The binder covered a mixed surface on a DUF6129 domain-containing protein from Betaproteobacteria: a strand with arginines near one end and a short acidic helix at the other, bordered by hydrophobic side chains and the target's C-terminal tail. The binder was an antibody Fv. A structure prediction model produced all the structures and binding outcomes described here, and none was measured.

Target sequence: MISNDILGAVAAMVSEQGAGEAVVSTMRVRWPNLRFTYCSDDDMPPRLGPALTGPGFNLYLIANGDHCLALTKDPDVAIGVVVAEVVED

Starting design: VH: QVQLQESGPGLVKPSQTLSLTCTVSAYSISSGGTWNWIRQHPGKGLEWIGYISYRGRTRYNPSLKSRVTISRDTSKNQFSLKLSSVTAADTAVYYCARFPLWSDDDSWGQGTTLTVSS VL: DIQMTQSPSSLSASVGDRVTITCRASQNIEFLLAWYQQKPGKVPKPLIYSASKLHSGVPSRFSGSGSGTDFTLTISSLQPEDVATYFCHQGTFGPYTFGAGTKLELK

Co-folded model of the target and the binder:
């Protein structure tokens, strides 16, 4: 259950502070019941398009799978967000 | 299943450039993931050398960056490692690998031994 | 860089023992951790991905747990064929890093 309001707030934080572990740590404090992960967009499956695209980053959704966390496109089952940094050359 | 296979020389002289190629089957290297080179010195752990992503972006281990080039040929579904100015310290088993952290389609080549010797 | 600290560096155990190997990340990597098994002269074999998911073909006596910075690989009942070196691996950021390994031997 990740609303567009939550995604928008996450995107604003990344845009303001930059993608990294520091901004994701702040998100964990702000939404303690949600999961937040930071990684490179290079590791994301291309067939699973992002839930939101921003300047220098993409956001993806995490849901509970069988005994683990998994990527999802469905905001209704989502329990967290991946902040994926788009590395510029 | 993604299959990877290393090819290249088994022996290289000091100061030369090591060149290895990884041939990928059953998956296009431009379709997803990072395409990695890893090495393992005799009796030691694993050292990540670098990758080329499915988009063609490269990232290198900072300790090796000045000597490493990773490239790809998407028409042959291959990616390659060049390591310049080799010394005996570069003697290792070299692996190519895919690390899909979000799924179980992780795959490694069988490794190829490189010896740097006069 | 994210450092991966494995412990113990080696251990001995008897067939049937429960074995626990730990890995600690220097930064929060959430659940993006993999475990590998390597026997002498062999390529590393994947065991666990996403901290807790078994790779196909891996016996159910292997399990992974943890999130954030602290991760555990467990072998519920050690078998003779489980003698190997075990590595953890993080792939959240480049450079990717591995733990130094845990050498598991039979008593």
């Amino acid at each position: 259950m990740i609303s567009n309001d939550i995604l928008g707030a996450v995107a604003a934080m990344v845009s303001e502070q930059g993608a990294g572990e520091a901004v994701v740590s702040t998100m964990r404090v702000r939404w303690p019941n949600l999961r937040f992960t930071y990684c490179s967009d290079d590791d994301m499956p291309p067939r699973l398009g992002p839930a939101l695209t921003g300047p220098g980053f993409n956001l993806y959704l995490i849901a509970n799978g069988d005994h683990c966390l998994a990527l999802t496109k469905d905001p209704d089952v989502a329990i967290g967000v991946v902040v994926a940094e788009v590395v510029e050359d | 299943q993604v299959q990877l296979q290393e090819s290249g020389p088994g022996l290289v002289k000091p100061s030369q450039t090591l060149s290895l190629t990884c041939t990928v089957s059953a998956y296009s290297i431009s379709s997803g993931g990072t395409w990695n080179w890893i090495r393992q010195h005799p009796g030691k752990g694993l050292e990540w050398i670098g990758y080329i992503s499915y988009r063609g972006r490269t990232r290198y281990n900072p300790s090796l960056k000045s000597r490493v080039t990773i490239s790809r040929d998407t028409s042959k579904n291959q990616f390659s490692l060049k390591l310049s100015s080799v010394t005996a310290a570069d003697t290792a088993v070299y692996y190519c690998a895919r690390f899909p952290l979000w799924s179980d389609d992780d795959s490694w080549g069988q490794g190829t031994t490189l010896t740097v010797s006069s | 860089d994210i450092q991966m600290t494995q412990s113990p560096s080696s251990l001995s155990a008897s067939v049937g023992d429960r074995v626990t190997i730990t890995c600690r990340a220097s930064q929060n990597i959430e659940f993006l951790l993999a475990w590998y098994q390597q026997k002498p002269g062999k390529v590393p074999k994947p065991l666990i991905y996403s901290a807790s998911k078994l790779h196909s073909g891996v016996p159910s006596r292997f399990s992974g747990s943890g999130s954030g910075t602290d991760f555990t690989l467990t072998i519920s009942s050690l078998q003779p064929e489980d003698v190997a070196t075990y590595f953890c691996h993080q792939g959240t950021f480049g450079p990717y890093t591995f733990g130094a390994g845990t050498k598991l031997e039979l008593k």

Numbering is sequential along each chain. Binder residues are labeled heavy or light, and all others belong to the target.

In the starting model, heavy CDR2 gathered around Asp41 and Asp42, while heavy Trp102 lay against Met44, Pro45, Leu71 and Val82. Light CDR1 met Arg28, Arg35, Thr37, Ile62 and Leu69, and light CDR3 ran from Tyr38 to Asp43. This was the first working design, the best so far, on which each round's edits were made and against which they were judged.

The first round put valine in place of heavy Ser53, methionine in place of light Gly91 and phenylalanine in place of light Tyr96. The calculation strongly disfavored the set. Heavy Ser53 had rested against Asp42, light Gly91 had grazed Asp43, and light Tyr96 had hydrogen-bonded to Asp43. The variant could not be placed reliably. Removing hydroxyls and adding nonpolar bulk beside the aspartates may have been costly, but no single edit could be blamed.

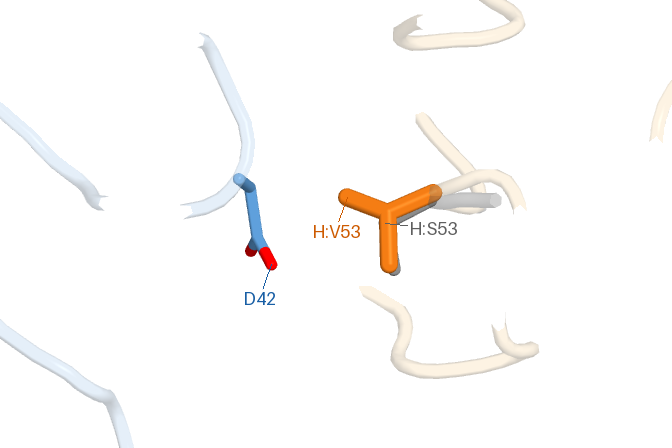
Valine in place of heavy Ser53 near Asp42, overlaid on the earlier pose, with the old side chain gray, the new one orange and target residues blue. Dashes in these pictures mark polar contacts in a single prediction; some don't hold up in repeat predictions, and the text doesn't count them.

Tyrosine in place of heavy Gly33 was expected to enhance affinity, and it entered the working design. Like the glycine, the tyrosine only brushed Asp42 in this model, so the contacts did not explain the gain.

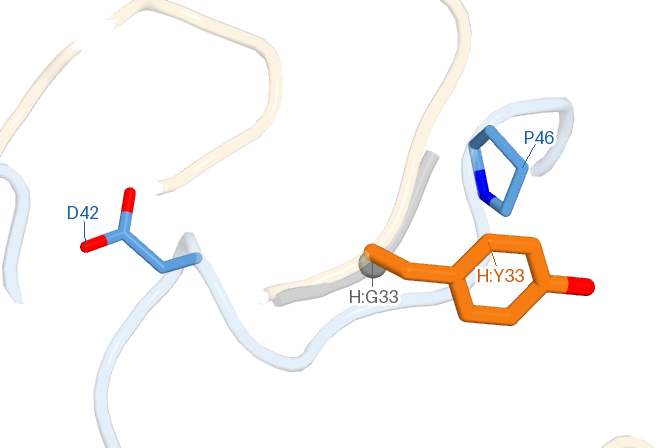
Tyrosine in place of heavy Gly33, with Asp42 and Pro46.

Round three, with tyrosine in place of light Leu32, was expected to hurt badly. The leucine had sat against Thr37 on the strand, and with tyrosine there the model found no dependable binding position. A long, rigid ring may not have fitted where the smaller aliphatic side chain did.

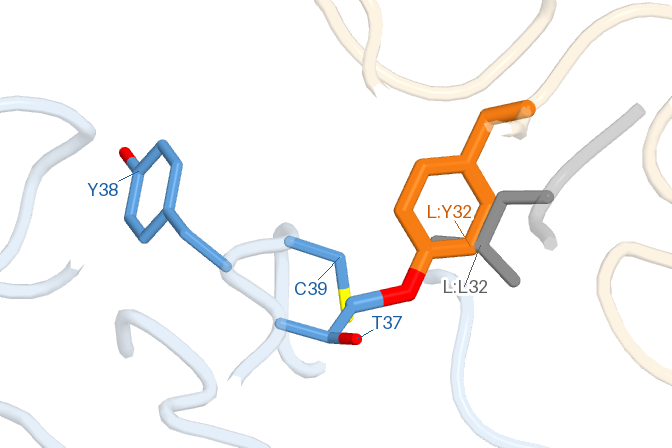
Tyrosine in place of light Leu32, with Thr37, Tyr38 and Cys39.

Next came threonine in place of heavy Tyr27, proline in place of heavy Tyr54 and isoleucine in place of light Thr92. Together they were expected to reduce affinity sharply. The original residues had only skimmed the target, at Pro46, Asp42 and the Tyr38–Cys39 stretch respectively, yet the variant's placement was uncertain. Altered loop shape, perhaps from the proline, was one possible cause.

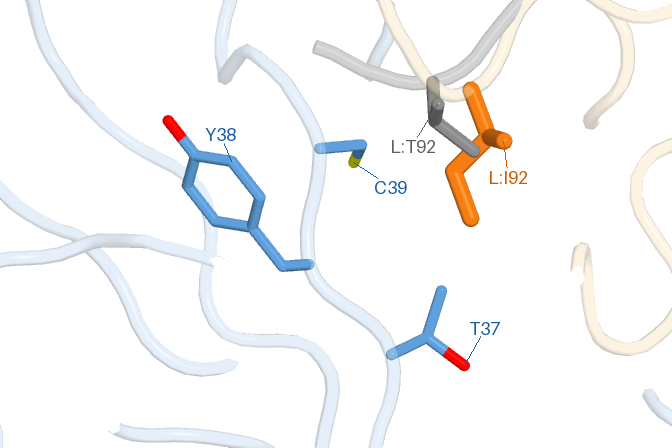
Isoleucine in place of light Thr92, with Thr37, Tyr38 and Cys39.

In round five, asparagine in place of light Lys53 was favored by the calculation and carried forward. Both side chains lay against Cys68 and hydrogen-bonded to the Leu69 backbone, but heavy Trp102 now also reached Cys39 and Pro45. The lysine had formed no salt bridge, so a shorter, neutral donor may have done the same job while letting the complex settle closer.

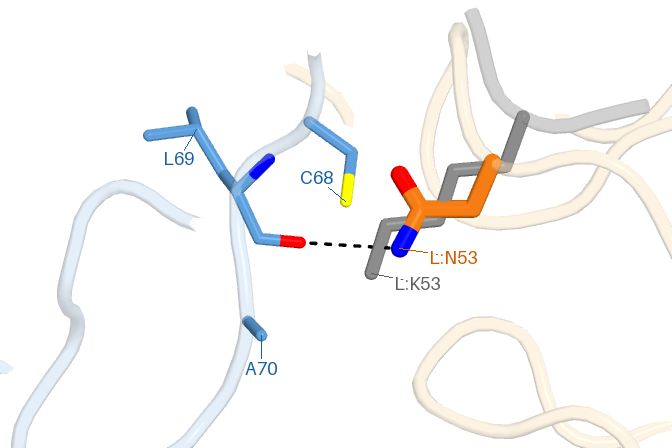
Asparagine in place of light Lys53, with Cys68, Leu69 and Ala70.

Round six combined leucine in place of heavy Tyr33, valine in place of heavy Thr34 and lysine in place of light Tyr96. Predicted affinity hardly moved, and the working design stood. Heavy Tyr33 had by then settled against Pro46 with a hydrogen bond to Arg47, and leucine gave up both. The valine kept the threonine's contact with Asp42, the lysine turned a hydrogen bond to Asp43 into a salt bridge, and heavy Leu101 gained contact with Asp43. Gains and losses may have canceled.

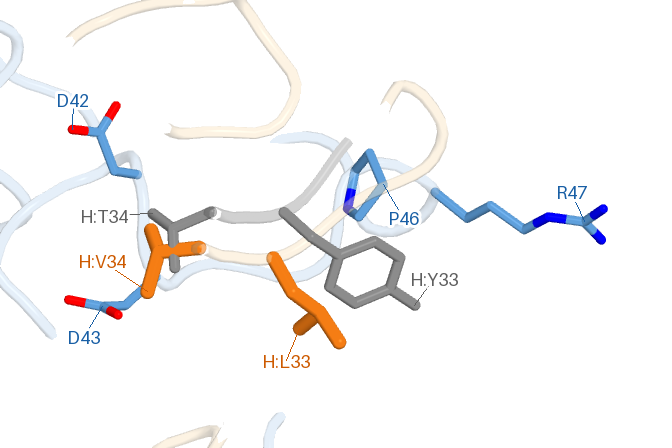
Leucine in place of heavy Tyr33 and valine in place of heavy Thr34, with Asp42, Asp43, Pro46 and Arg47.

Lysine in place of heavy Arg55 was expected neither to help nor to hurt, and was not kept. The salt bridge to Asp41 survived, suggesting that either positive side chain could serve. Heavy Trp102 slipped off Cys39 at no evident cost.

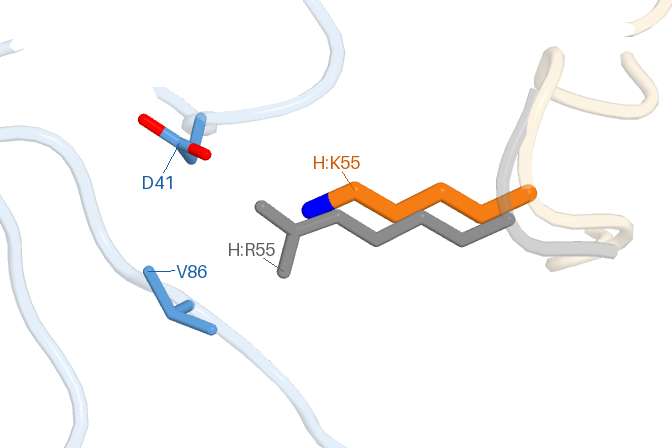
Lysine in place of heavy Arg55, with Asp41 and Val86.

Round eight put asparagine in place of heavy Tyr51, and the calculation showed no real preference, so the tyrosine stayed. It had lain against Asp42 and hydrogen-bonded to it, whereas the shorter asparagine made no lasting contact. Heavy Arg57 also lost its salt bridge to Asp42. These interactions appeared dispensable, perhaps because other heavy-chain residues still surrounded that aspartate.

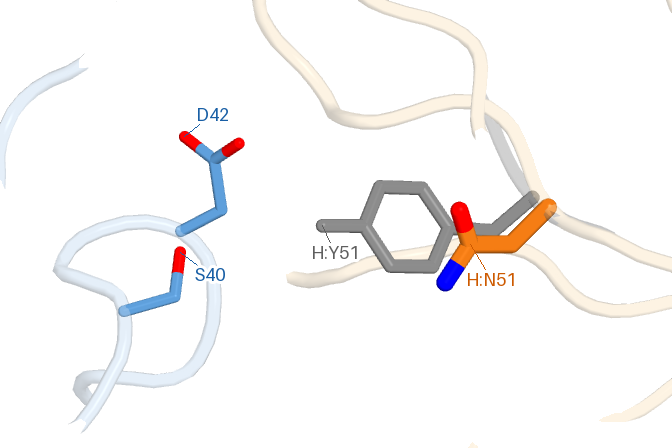
Asparagine in place of heavy Tyr51, with Ser40 and Asp42.

With valine in place of light Gly91, affinity was expected to fall. Both residues made only glancing contact with Asp43, and heavy Trp102 lost Cys39, a loss tolerated in round seven. The contacts therefore said little, though a branched side chain might have strained light CDR3 or crowded its neighbors.

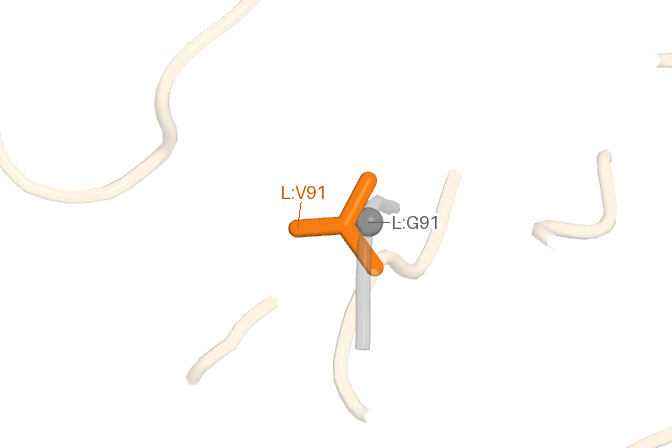
Valine in place of light Gly91, with no target residue near enough to be drawn.

The tenth round introduced asparagine in place of heavy Gly32, leucine in place of heavy Tyr51 and tryptophan in place of light Ser52, a combination the calculation disfavored. The asparagine and heavy Tyr54 picked up Pro46, and the tryptophan pressed on Cys68 and Leu69, which the serine had merely grazed. Heavy Arg59 paired with Asp43, and light Asn28 met Arg28. However, the leucine let go of Asp42, heavy Tyr33 left Pro46, and heavy Trp102 left Cys39 and Pro45. New contacts at the rim apparently did not repay these losses.

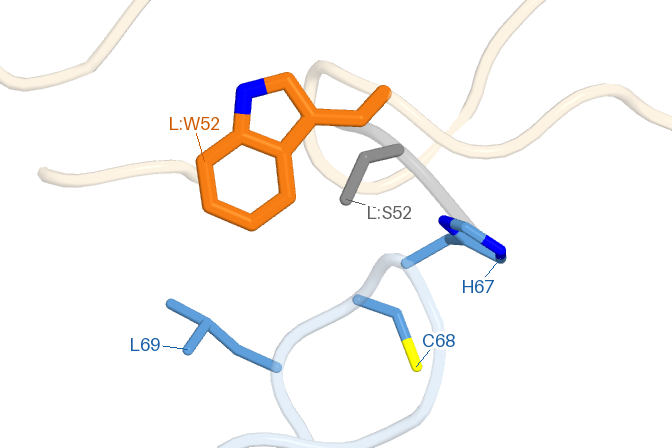
Tryptophan in place of light Ser52, with His67, Cys68 and Leu69.

Isoleucine in place of heavy Ser53, tyrosine in place of heavy Ser103 and glycine in place of heavy Asp105 were together expected to hurt. The isoleucine stayed against Asp42 and the tyrosine made firmer contact with Pro45, but the glycine removed a salt bridge to Arg47. Heavy Arg55 also parted from Asp41, heavy Tyr33 from Pro46 and heavy Trp102 from Cys39. The lost charge pairs may have outweighed a new one between heavy Arg57 and Asp89.

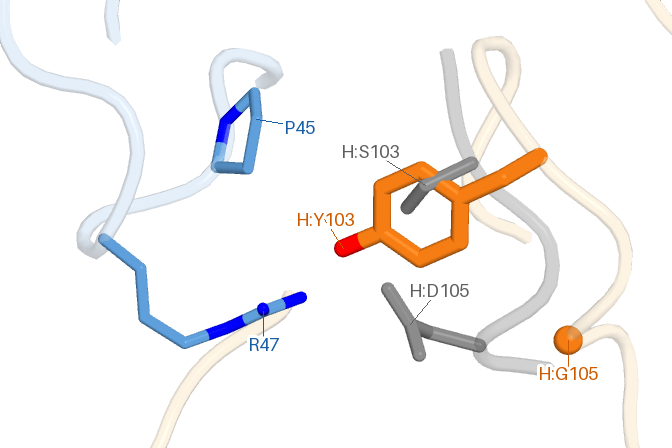
Tyrosine in place of heavy Ser103 and glycine in place of heavy Asp105, with Pro45 and Arg47.

Round twelve brought lysine in place of heavy Arg57, valine in place of heavy Trp102 and tyrosine in place of light Phe31. A large drop in affinity was expected, and no trustworthy pose emerged. The arginine had bridged to Asp42 and leaned on Val87 and Asp89, and the phenylalanine had covered Ile62 and Leu69. The tryptophan had spanned Thr37, Cys39, Met44, Pro45, Leu71 and Val82. Valine could hardly fill that largely hydrophobic space, making it the likeliest cause, though it was never tested alone.

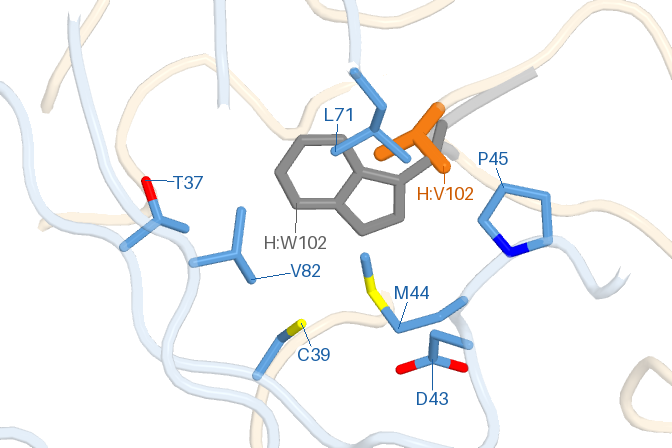
Valine in place of heavy Trp102, overlaid on the earlier pose, with Thr37, Cys39, Asp43, Met44, Pro45, Leu71 and Val82.

Tryptophan in place of light Glu30 was heavily disfavored by the calculation. The glutamate had formed salt bridges with Arg28 and Arg35 while lying against Phe36 and Thr37. The indole touched Arg35 and Thr37 but offered no countercharge, and light Leu32 came away from Thr37. Aromatic packing seemed a poor substitute for an acid here.

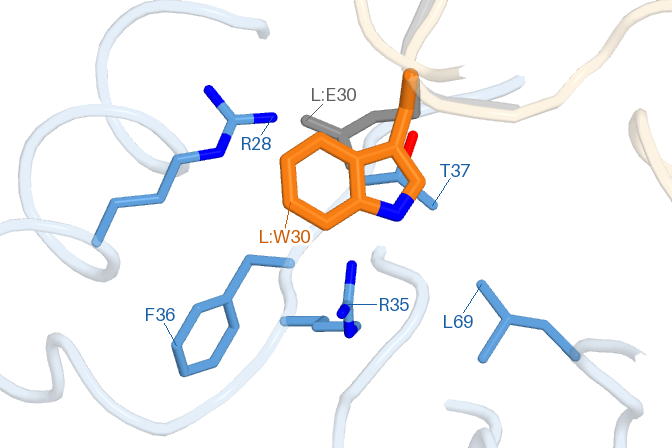
Tryptophan in place of light Glu30, with Arg28, Arg35, Phe36, Thr37 and Leu69.

In round fourteen, histidine in place of light Gly91 was expected to reduce affinity. Contact with Asp43 stayed marginal, while heavy Trp102 lost Cys39 and Pro45, and Pro46 passed from heavy Tyr33 to heavy Tyr54. Since a polar ring and a nonpolar valine both fared worse than glycine, the position probably lacked room or needed backbone flexibility.

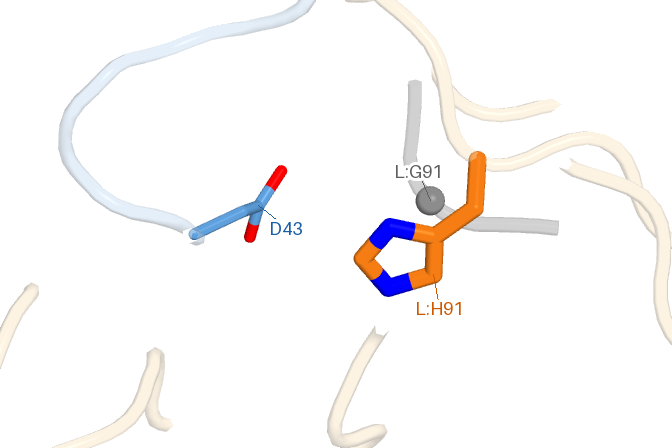
Histidine in place of light Gly91, with Asp43.

Valine in place of light Glu30 was expected to hurt severely. It retained only the contact with Thr37 and paired with neither arginine. Farther off, heavy Tyr51 lost its hydrogen bond to Asp42 and heavy Trp102 left Cys39. With small and large uncharged replacements both costly, the missing negative charge was a likelier explanation than size.

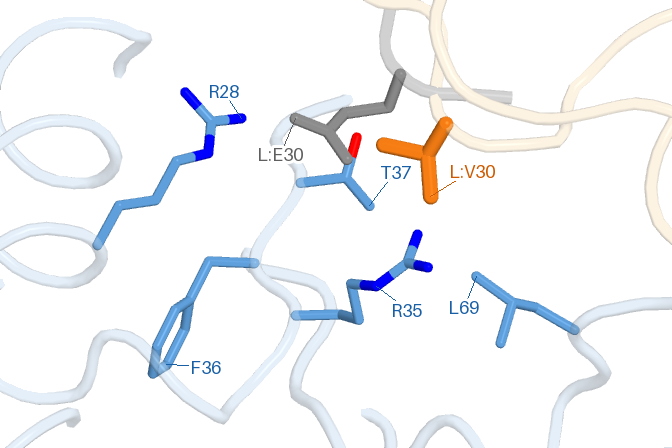
Valine in place of light Glu30, with Arg28, Arg35, Phe36, Thr37 and Leu69.

Round sixteen joined lysine in place of heavy Arg55, asparagine in place of heavy Arg57 and aspartate in place of light Glu30. The set was expected to help, and all three edits entered the working design. The lysine now bridged to Asp42 as well as Asp41. The asparagine traded the arginine's salt bridge for hydrogen bonds to Asp42 and the backbone of Val87 and Asp89, and heavy Thr58 also bonded to Asp89.

The aspartate kept the Arg35 salt bridge and hydrogen-bonded to Thr37, giving up Phe36 and Arg28, which gained a hydrogen bond from light Asn28. Light Leu32 reached Cys39, while heavy Trp102 left it and heavy Tyr33 left Pro46. Shorter side chains may have allowed a closer polar network. The lysine alone had been neutral, but the credit could not be divided further.

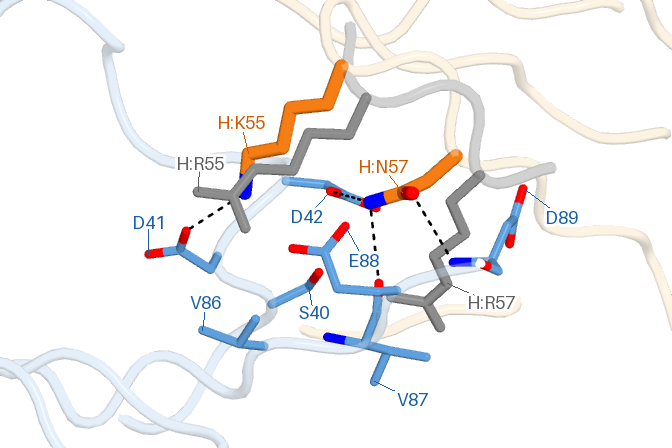
Asparagine in place of heavy Arg57 and lysine in place of heavy Arg55, with Ser40, Asp41, Asp42 and Val86 through Asp89.

Tyrosine in place of light Phe93 left predicted affinity essentially unchanged and was not adopted. The phenylalanine had touched Tyr38, Cys39, Ser40 and Glu85, while the tyrosine held only Tyr38. The ring's contact with Tyr38 may have been the part that mattered.

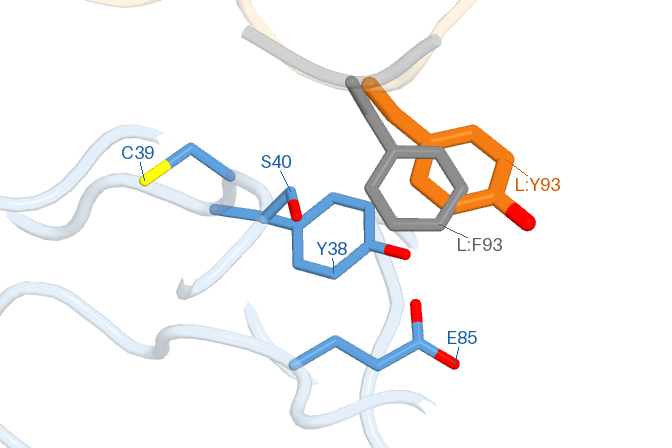
Tyrosine in place of light Phe93, with Tyr38, Cys39, Ser40 and Glu85.

The best design overall was the one from round sixteen, carrying heavy Tyr33, Lys55 and Asn57 with light Asp30 and Asn53. The calculation favored it by a wide margin over the start, although confidence in its interface was only moderate.

Final design: VH: QVQLQESGPGLVKPSQTLSLTCTVSAYSISSGYTWNWIRQHPGKGLEWIGYISYKGNTRYNPSLKSRVTISRDTSKNQFSLKLSSVTAADTAVYYCARFPLWSDDDSWGQGTTLTVSS VL: DIQMTQSPSSLSASVGDRVTITCRASQNIDFLLAWYQQKPGKVPKPLIYSASNLHSGVPSRFSGSGSGTDFTLTISSLQPEDVATYFCHQGTFGPYTFGAGTKLELK

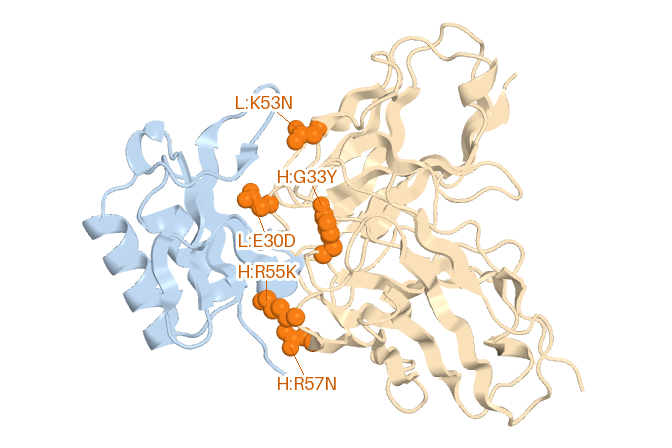
The whole final complex, with the target pale blue, the binder pale orange and the side chains that differ from the start as orange spheres.

On this target, the predictions favored an acid at light 30 facing Arg35, with leucine at light 32 against Thr37 and glycine at light 91. The hydrophobic contacts came from heavy Trp102 over Met44, Leu71 and Val82 and from light Phe31 over Ile62 and Leu69, though neither was tested alone. Either phenylalanine or tyrosine served at light 93 beside Tyr38.

The acidic helix and tail were best matched by charge and hydrogen bonding: a positive side chain at heavy 55 for Asp41, a donor at light 96 for Asp43 and, as part of a combination, asparagine at heavy 57 for Asp42 and the tail's backbone. Tyrosine was preferred to glycine at heavy 33, and asparagine to lysine at light 53, while heavy 51 tolerated a smaller polar residue. The clearest things to avoid, by these predictions, were uncharged hydrophobic side chains at light 30, tyrosine at light 32 and added bulk at light 91.